# Reshaping a minibinder against a HEAT repeat protein

The surface covered by this 64-residue, two-helix minibinder belongs to a HEAT repeat domain-containing protein from Pseudonocardiaceae. It is mostly helical and mixes exposed hydrophobic side chains with many charged ones.

Target sequence: MTADPAWARLVRAEHDYLVARQEILDADPVATLRAVFASGRDQRTALRLLDGLAAGRPDLVVALLPEVFEAALSLEKDGMLARQLLARLTGPERDQALEPLVAGQIGDPDPERWAELRALATLLEELGRLDLLERLKDAVRDSPSEDLRDIAEDFPEMTDD

Starting binder: MDEEVEEIQKIIKEEFPKAYKKLFRVLRRSGFNSKETIRSVEWEFWDIVEDLLDEIEEVFEEEQ

Computed backbone of the complex, before any changes:
Amino acid sequence: MTADPAWARLVRAEHDYLVARQEILDADPVATLRAVFASGRDQRTALRLLDGLAAGRPDLVVALLPEVFEAALSLEKDGMLARQLLARLTGPERDQALEPLVAGQIGDPDPERWAELRALATLLEELGRLDLLERLKDAVRDSPSEDLRDIAEDFPEMTDD
Amino acid sequence: MDEEVEEIQKIIKEEFPKAYKKLFRVLRRSGFNSKETIRSVEWEFWDIVEDLLDEIEEVFEEEQ
């Protein structure tokens, strides 16, 4: 029982992961992770690494915020992970870095990017940025695209008079 | 030759976000108060989609 091969493999994998993680941290973790995001490969690994570091090294998440934000614009699993990661940040640096990125997405809503804008609405709701969420909803409310109009309907107004 | 695989992958990537939207709208209207439960269903949806895409890629690799 204590010699279960699968359990032994799990313990070795955990050790190897922690060793590799420390090697990345000891070199240039921002440059390494930025390259991973740029490659389009292993993004989930990068997001999970950042999630594990978020409490102790929130500076790394902030440094990579444009990359994490771009990942958060997907409805799929990586987008869910990225949105959860952004929600872990509690300092003003998150919002300061996010605001121009959000503004860039809202400025001319593309009907072909309805899924990305829906993921953005989900993010803004999760972060409690209801002011930015209302701006997104205003930008799409009167669109000729049903998919864009639906975003305004599916994230109901959070402020009552 | 591999045009059929690419067409299948394109259909999956184009149609499953539409299905997700319909599911999400029903879940939000259902009176669920637990965002955690809704997110768990959302995760399972995309897990199934990923499993399907992985199986398609595996078949493609075996034909090399």

All structures and binding outcomes here were computed, with no experimental measurements behind them. Each variant was compared with the parent sequence, the best design up to that point. Residues belong to the binder unless marked as the target's.

## 1. Positions 42 and 46

The mutations were E to V at position 42 and W to Q at position 46, in helix 2. E42 had rested on target M80, and W46 on target L75, E76 and K77. Under this pair, predicted affinity moved downward, and the parent stayed. V42 still touched target M80, while Q46 made backbone hydrogen bonds but stopped packing on target L75. Losing the aromatic surface may have mattered.

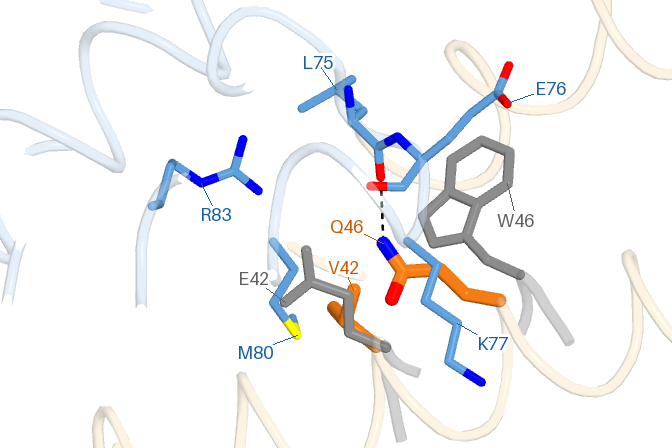
E42V and W46Q near target L75, E76, K77 and M80, with old side chains gray, new ones orange and target residues blue. Throughout, dashed lines are the polar contacts of just the one model drawn; only those that persist from model to model count as bonds in the text.

## 2. Positions 24 and 42

This variant combined F to E at position 24, in helix 1, with E to Q at position 42. F24 had lain against target F155, and E42 against target M80. With both in place, the target was predicted to be engaged better, and this became the parent sequence. E24 formed a salt bridge with target R118, and Q42 added a hydrogen bond to the backbone of target L75. Either could have helped.

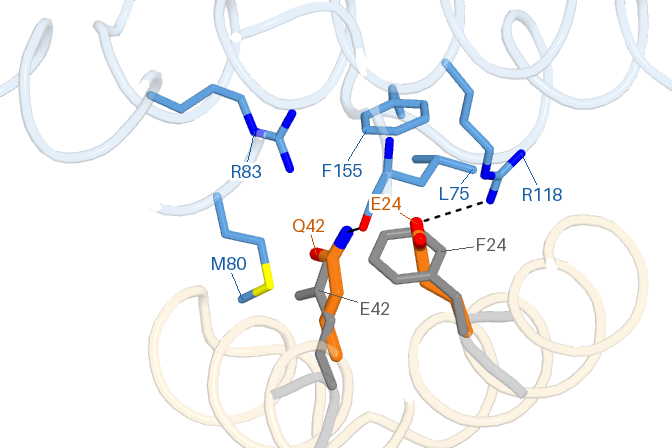
F24E and E42Q near target L75, M80, R118 and F155.

## 3. Positions 25 and 39

R to M at position 25 came with R to F at position 39. R25 had formed salt bridges with target D150, E153 and D154, and R39 with target E126. For this pair, predicted binding was lower. Both replacements found packing partners, F39 on target M80 and Q84, but that apparently could not offset the lost charge pairs.

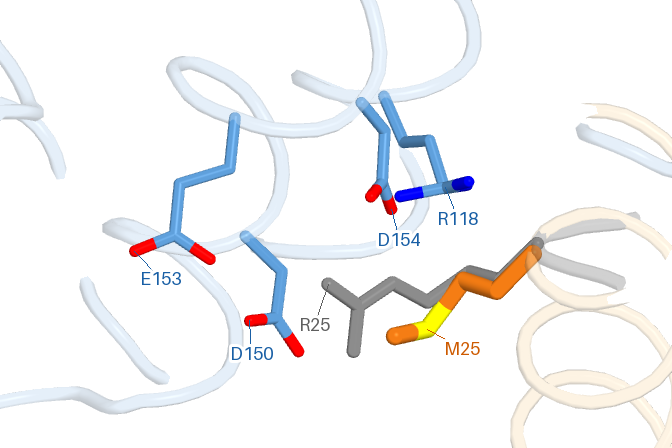
R25M beside target D150, E153 and D154.

## 4. Position 24

E to L at position 24 replaced the partner of target R118. Under this mutation, computed affinity fell. L24 made no lasting contact, and R25 lost its bridge to target E153. An acid probably suits this spot because it offsets the arginines gathered there from both proteins.

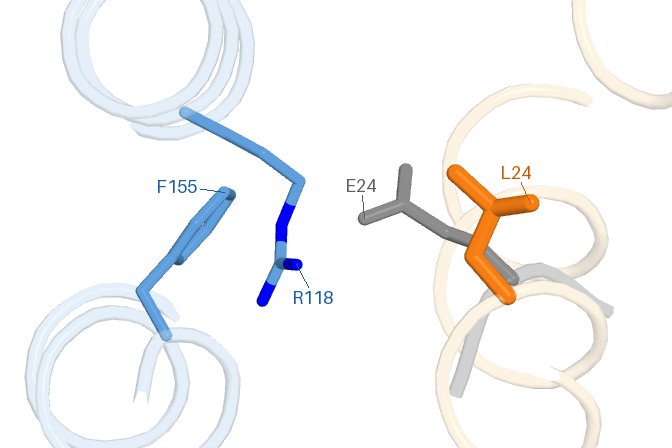
E24L near target R118 and F155.

## 5. Positions 24 and 28

The mutations were E to P at position 24 and R to L at position 28. E24 had paired with target R118, while R28 bridged to target E125 and touched target D154 and F155. With these in place, predicted engagement was far worse. The binder could not be placed reliably, so its contacts are unknown. Proline lacks a backbone amide hydrogen and may have disrupted helix 1.

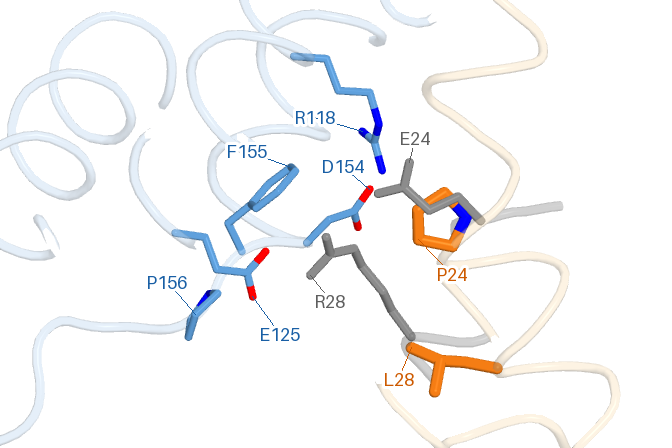
E24P and R28L laid onto the earlier design's pose, near target R118, E125, D154 and F155.

## 6. Position 13

K to R at position 13 altered a helix 1 residue with no persistent target contact in this parent. For this mutation, predicted binding was steady, and the parent was kept. R13 preserved the charge and likewise found no regular partner.

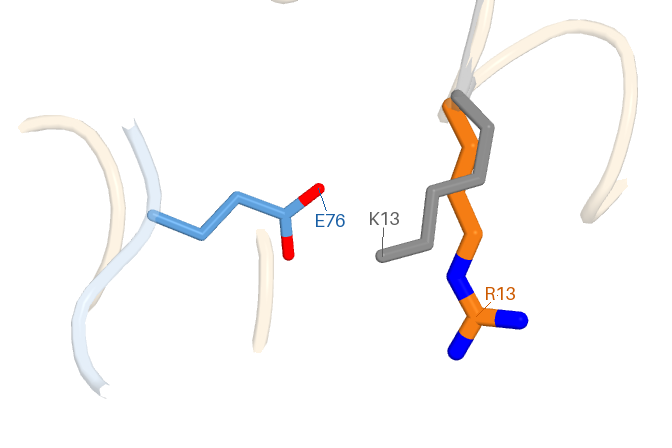
K13R near target E76.

## 7. Position 17

P to D at position 17 replaced a helix 1 proline that leaned on target W114. Under this mutation, predicted affinity moved upward, making this the parent sequence. D17 touched target L75 and A115 as well as W114, though it sat near the like charge of target E76. The broader contact, or a more regular helix without proline, may explain the gain.

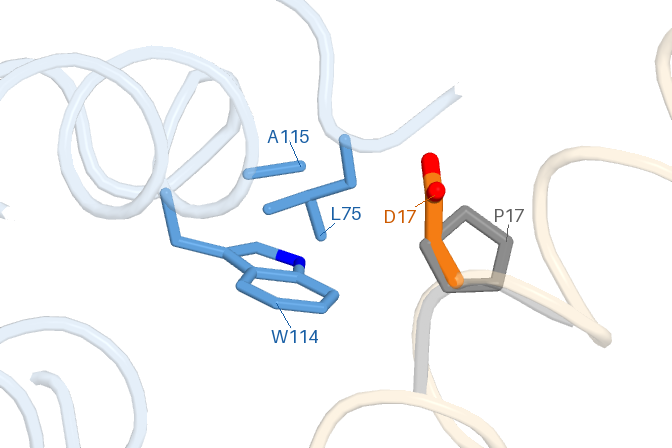
P17D beside target L75, W114 and A115.

## 8. Position 10

K to E at position 10 reversed a helix 1 charge that had no regular target partner. With it in place, the target was engaged about as well in the model, and the parent stayed. E10 also remained clear of the interface.

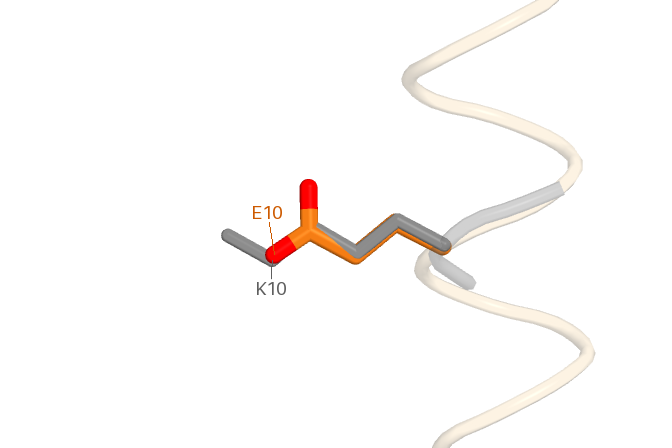
K10E, with no target residue close enough to draw.

## 9. Positions 26 and 33

V to A at position 26, in helix 1, accompanied N to D at position 33, in the loop. Neither original residue consistently touched the target. For this pair, predicted binding held steady, and neither was adopted. The replacements made no lasting contacts either.

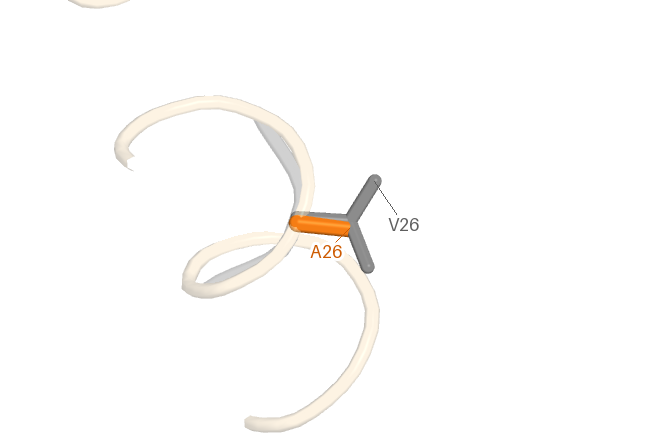
V26A, with no target residue near enough to show.

## 10. Position 46

W to Y at position 46 changed the ring that covered target L75, E76 and K77 and hydrogen-bonded to the target backbone at L75. Under this mutation, modelled affinity hardly moved, so W46 remained. Y46 lost the hydrogen bond but packed on all three residues, suggesting that aromatic coverage mattered more.

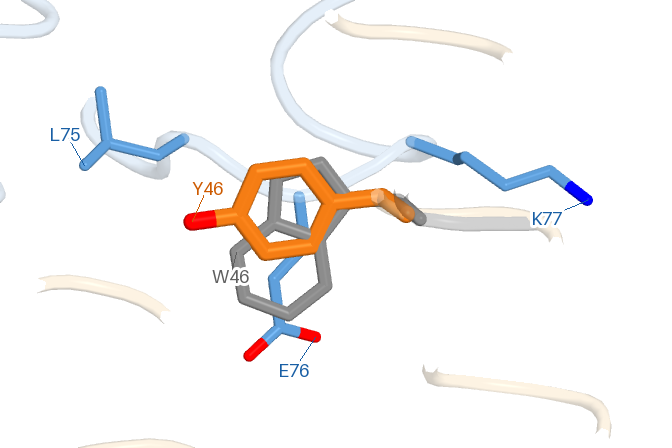
W46Y against target L75, E76 and K77.

## 11. Positions 25 and 46

R to K at position 25 joined W to Y at position 46. R25 had bridged target D150, E153 and D154, and W46 had covered target L75 through K77. With both in place, predicted engagement matched the parent's, and neither was kept. Y46 packed as before, and K25 retained the bridges to target D150 and D154, which apparently sufficed.

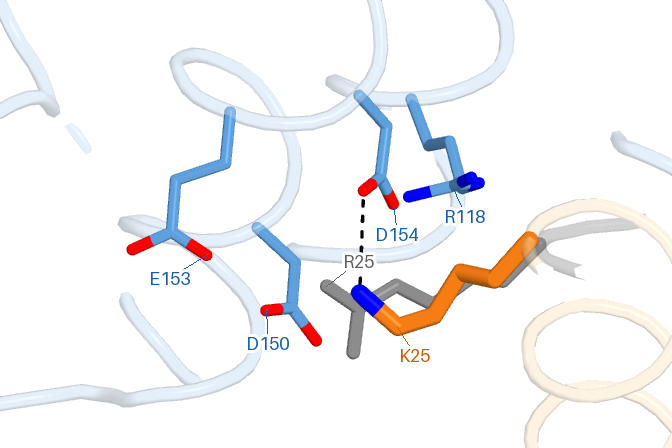
R25K facing target D150, E153 and D154.

## 12. Position 20

Y to W at position 20 enlarged a helix 1 ring that only grazed target L75. For this mutation, computed binding was about level, and Y20 stayed. W20 did pack on target L75, so the contacts leave the lack of gain unexplained.

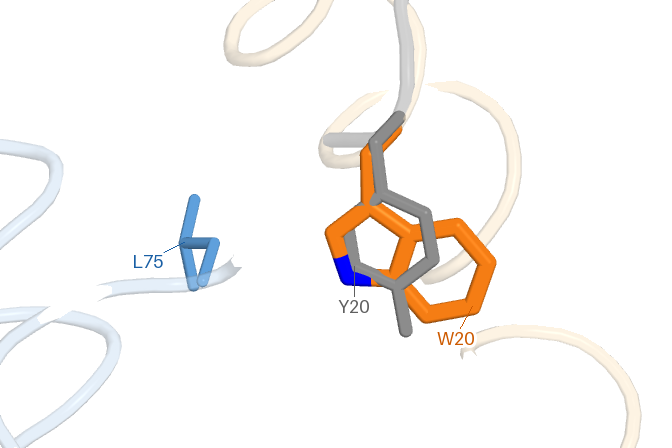
Y20W beside target L75.

## 13. Positions 43 and 46

The mutations were W to Y at position 43 and W to N at position 46. W43 had lain across target K77, M80 and L81, and W46 across target L75 through K77. Under this pair, predicted affinity declined. Y43 packed only on target M80, and N46 only on target E76, despite keeping the backbone hydrogen bond. The smaller side chains probably buried too little surface.

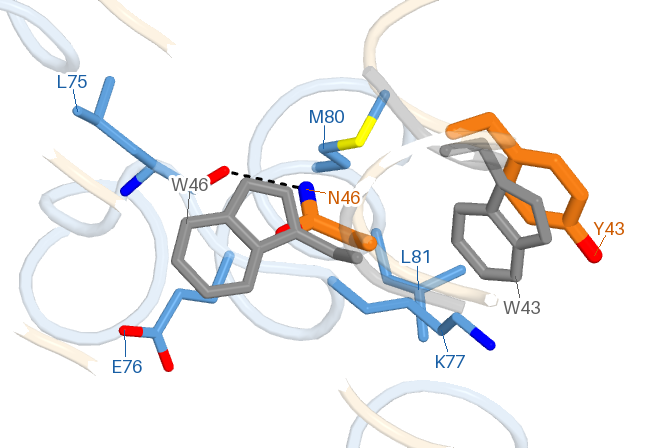
W43Y and W46N near target L75, E76, K77, M80 and L81.

## 14. Positions 10 and 20

K to E at position 10, away from the interface, was combined with Y to W at position 20, at the edge of target L75. With both in place, the target was predicted to be engaged about equally well, and the parent stood. W20 again packed on target L75 and E10 stayed clear, as each had alone.

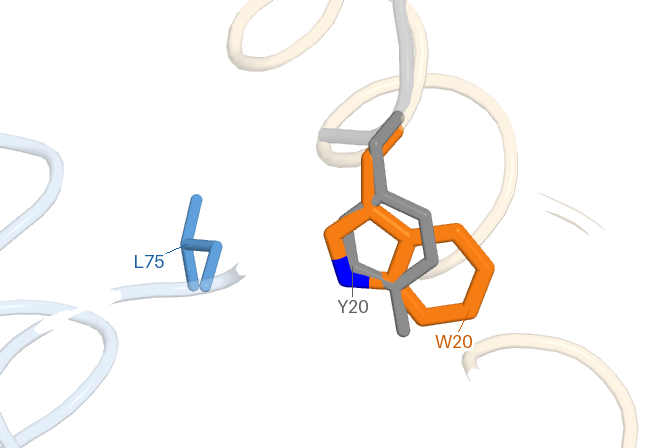
Y20W next to target L75.

## 15. Position 42

Q to N at position 42 shortened a side chain that touched target M80 and hydrogen-bonded to the backbone of target L75. For this mutation, predicted binding was lower. N42 merely brushed target L75, M80 and R83. One methylene shorter, its amide probably could not reach the backbone.

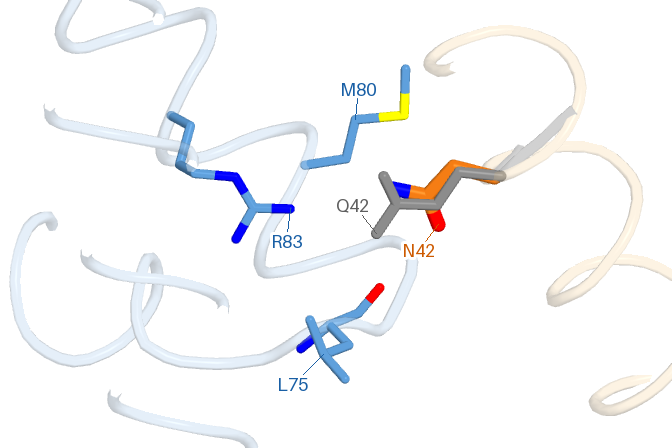
Q42N near target L75, M80 and R83.

## 16. Positions 20 and 50

Y to M at position 20 came with E to S at position 50, in helix 2. Y20 had skimmed target L75, while E50 bridged target R44 and K77. Under this pair, predicted affinity dropped sharply. M20 had no stable contact, and S50 scarcely reached target R44. The lost salt bridges are a likely cause, though neither mutation was tested alone.

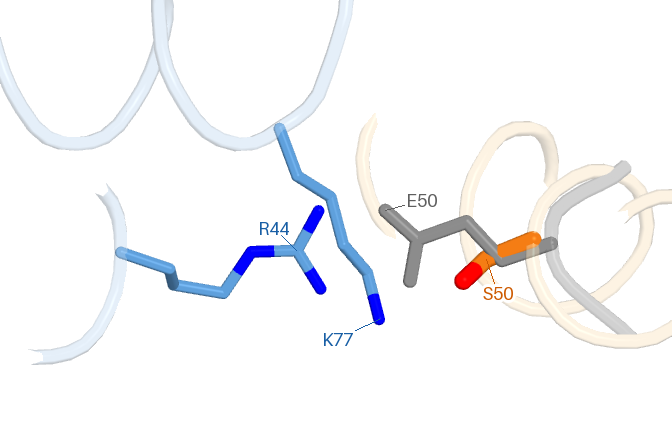
E50S near target R44 and K77.

## 17. Positions 21 and 25

The mutations were K to Q at position 21 and R to Y at position 25. K21 had packed on target W114 and R118 and bridged target D147 and D150; R25 had bridged target D150, E153 and D154. With both in place, modelled engagement was worse. Q21 kept its packing and hydrogen-bonded to target D150, but Y25 hardly met the target. R29 reached target D154, apparently too little to replace two positive charges.

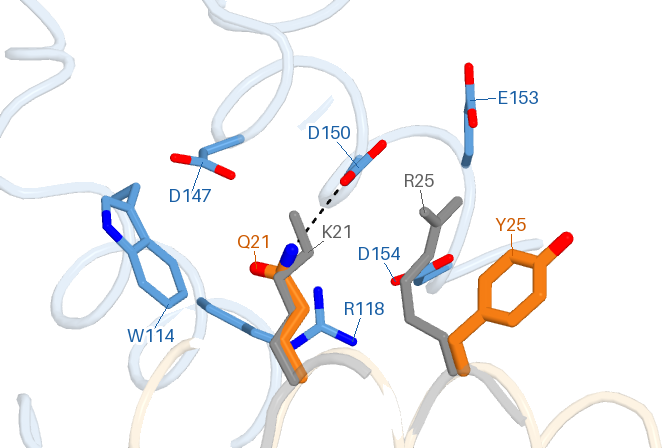
K21Q and R25Y near target W114, D147, D150, E153 and D154.

## 18. Positions 18 and 43

K to D at position 18, in helix 1, accompanied W to I at position 43. K18 had just brushed target W114, and W43 had covered target K77, M80 and L81. For this pair, predicted binding was much lower. D18 sat near target D147, I43 touched only target M80, and both W46 and E50 lost contacts with target K77. Repulsion and lost packing may both have contributed.

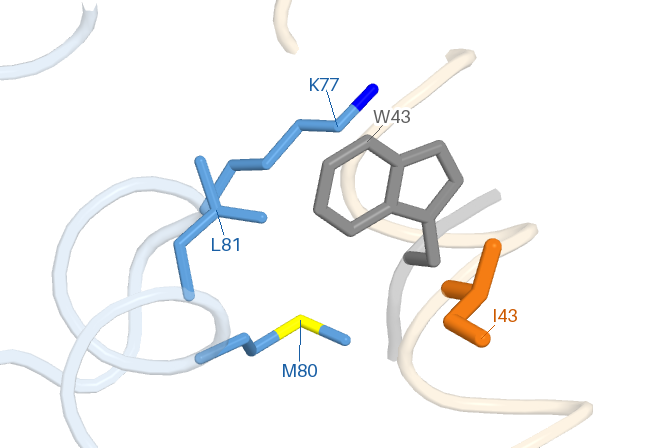
W43I near target K77, M80 and L81.

## 19. Position 28

R to V at position 28 removed a side chain that bridged target E125 and touched target D154 and F155. Under this mutation, predicted affinity was about unchanged, so R28 stayed. V28 made no lasting contact. Relief from repulsion by nearby target R118 may have balanced the loss.

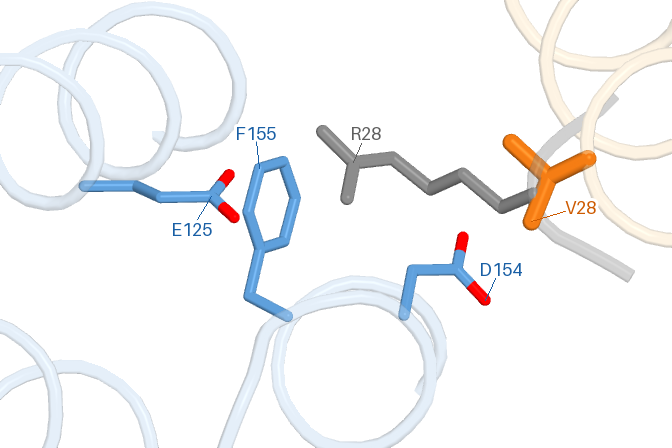
R28V near target E125, D154 and F155.

## What the predictions favor

The best design carried P to D at position 17, F to E at position 24 and E to Q at position 42. It was predicted to bind far better than the starting binder, with a confidently modelled interface.

Final binder: MDEEVEEIQKIIKEEFDKAYKKLERVLRRSGFNSKETIRSVQWEFWDIVEDLLDEIEEVFEEEQ

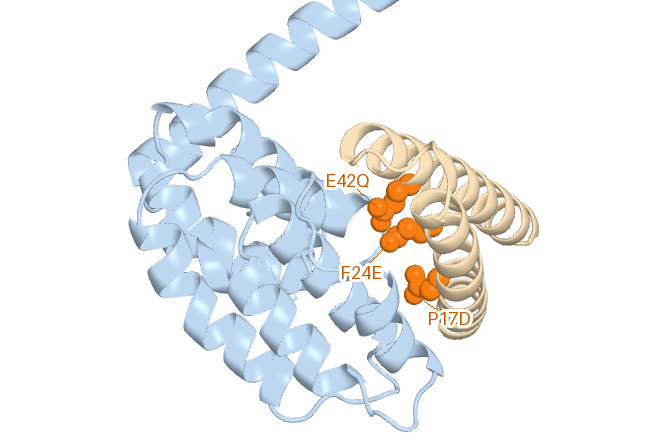
The final complex, with the target pale blue, the binder pale orange and side chains that differ from the start as orange spheres.

On helix 1, the predictions favor positive charges at positions 21 and 25 facing the target's acidic patch of D147, D150, E153 and D154, with lysine or arginine serving at 25. They also favor glutamate at 24 opposite target R118, and aspartate over proline at 17.

On helix 2, they favor glutamine at 42 to reach the backbone of target L75, tryptophan at 43 over target K77, M80 and L81, and tryptophan or tyrosine at 46. Acids at 47 and 50 pair with target K77, and E50 also with target R44. Support for positions 21, 43 and 50 comes only from paired mutations, and position 47 was never varied.

The substitutions tried at 10, 13, 26 and 33, along with W20 and V28, made little predicted difference. The models argue against leucine at 24 and asparagine at 42. Less directly, they warn against proline within helix 1, an acid at 18, smaller side chains at 43, nonaromatic ones at 46, and neutralizing the charges at 21, 25 or 50.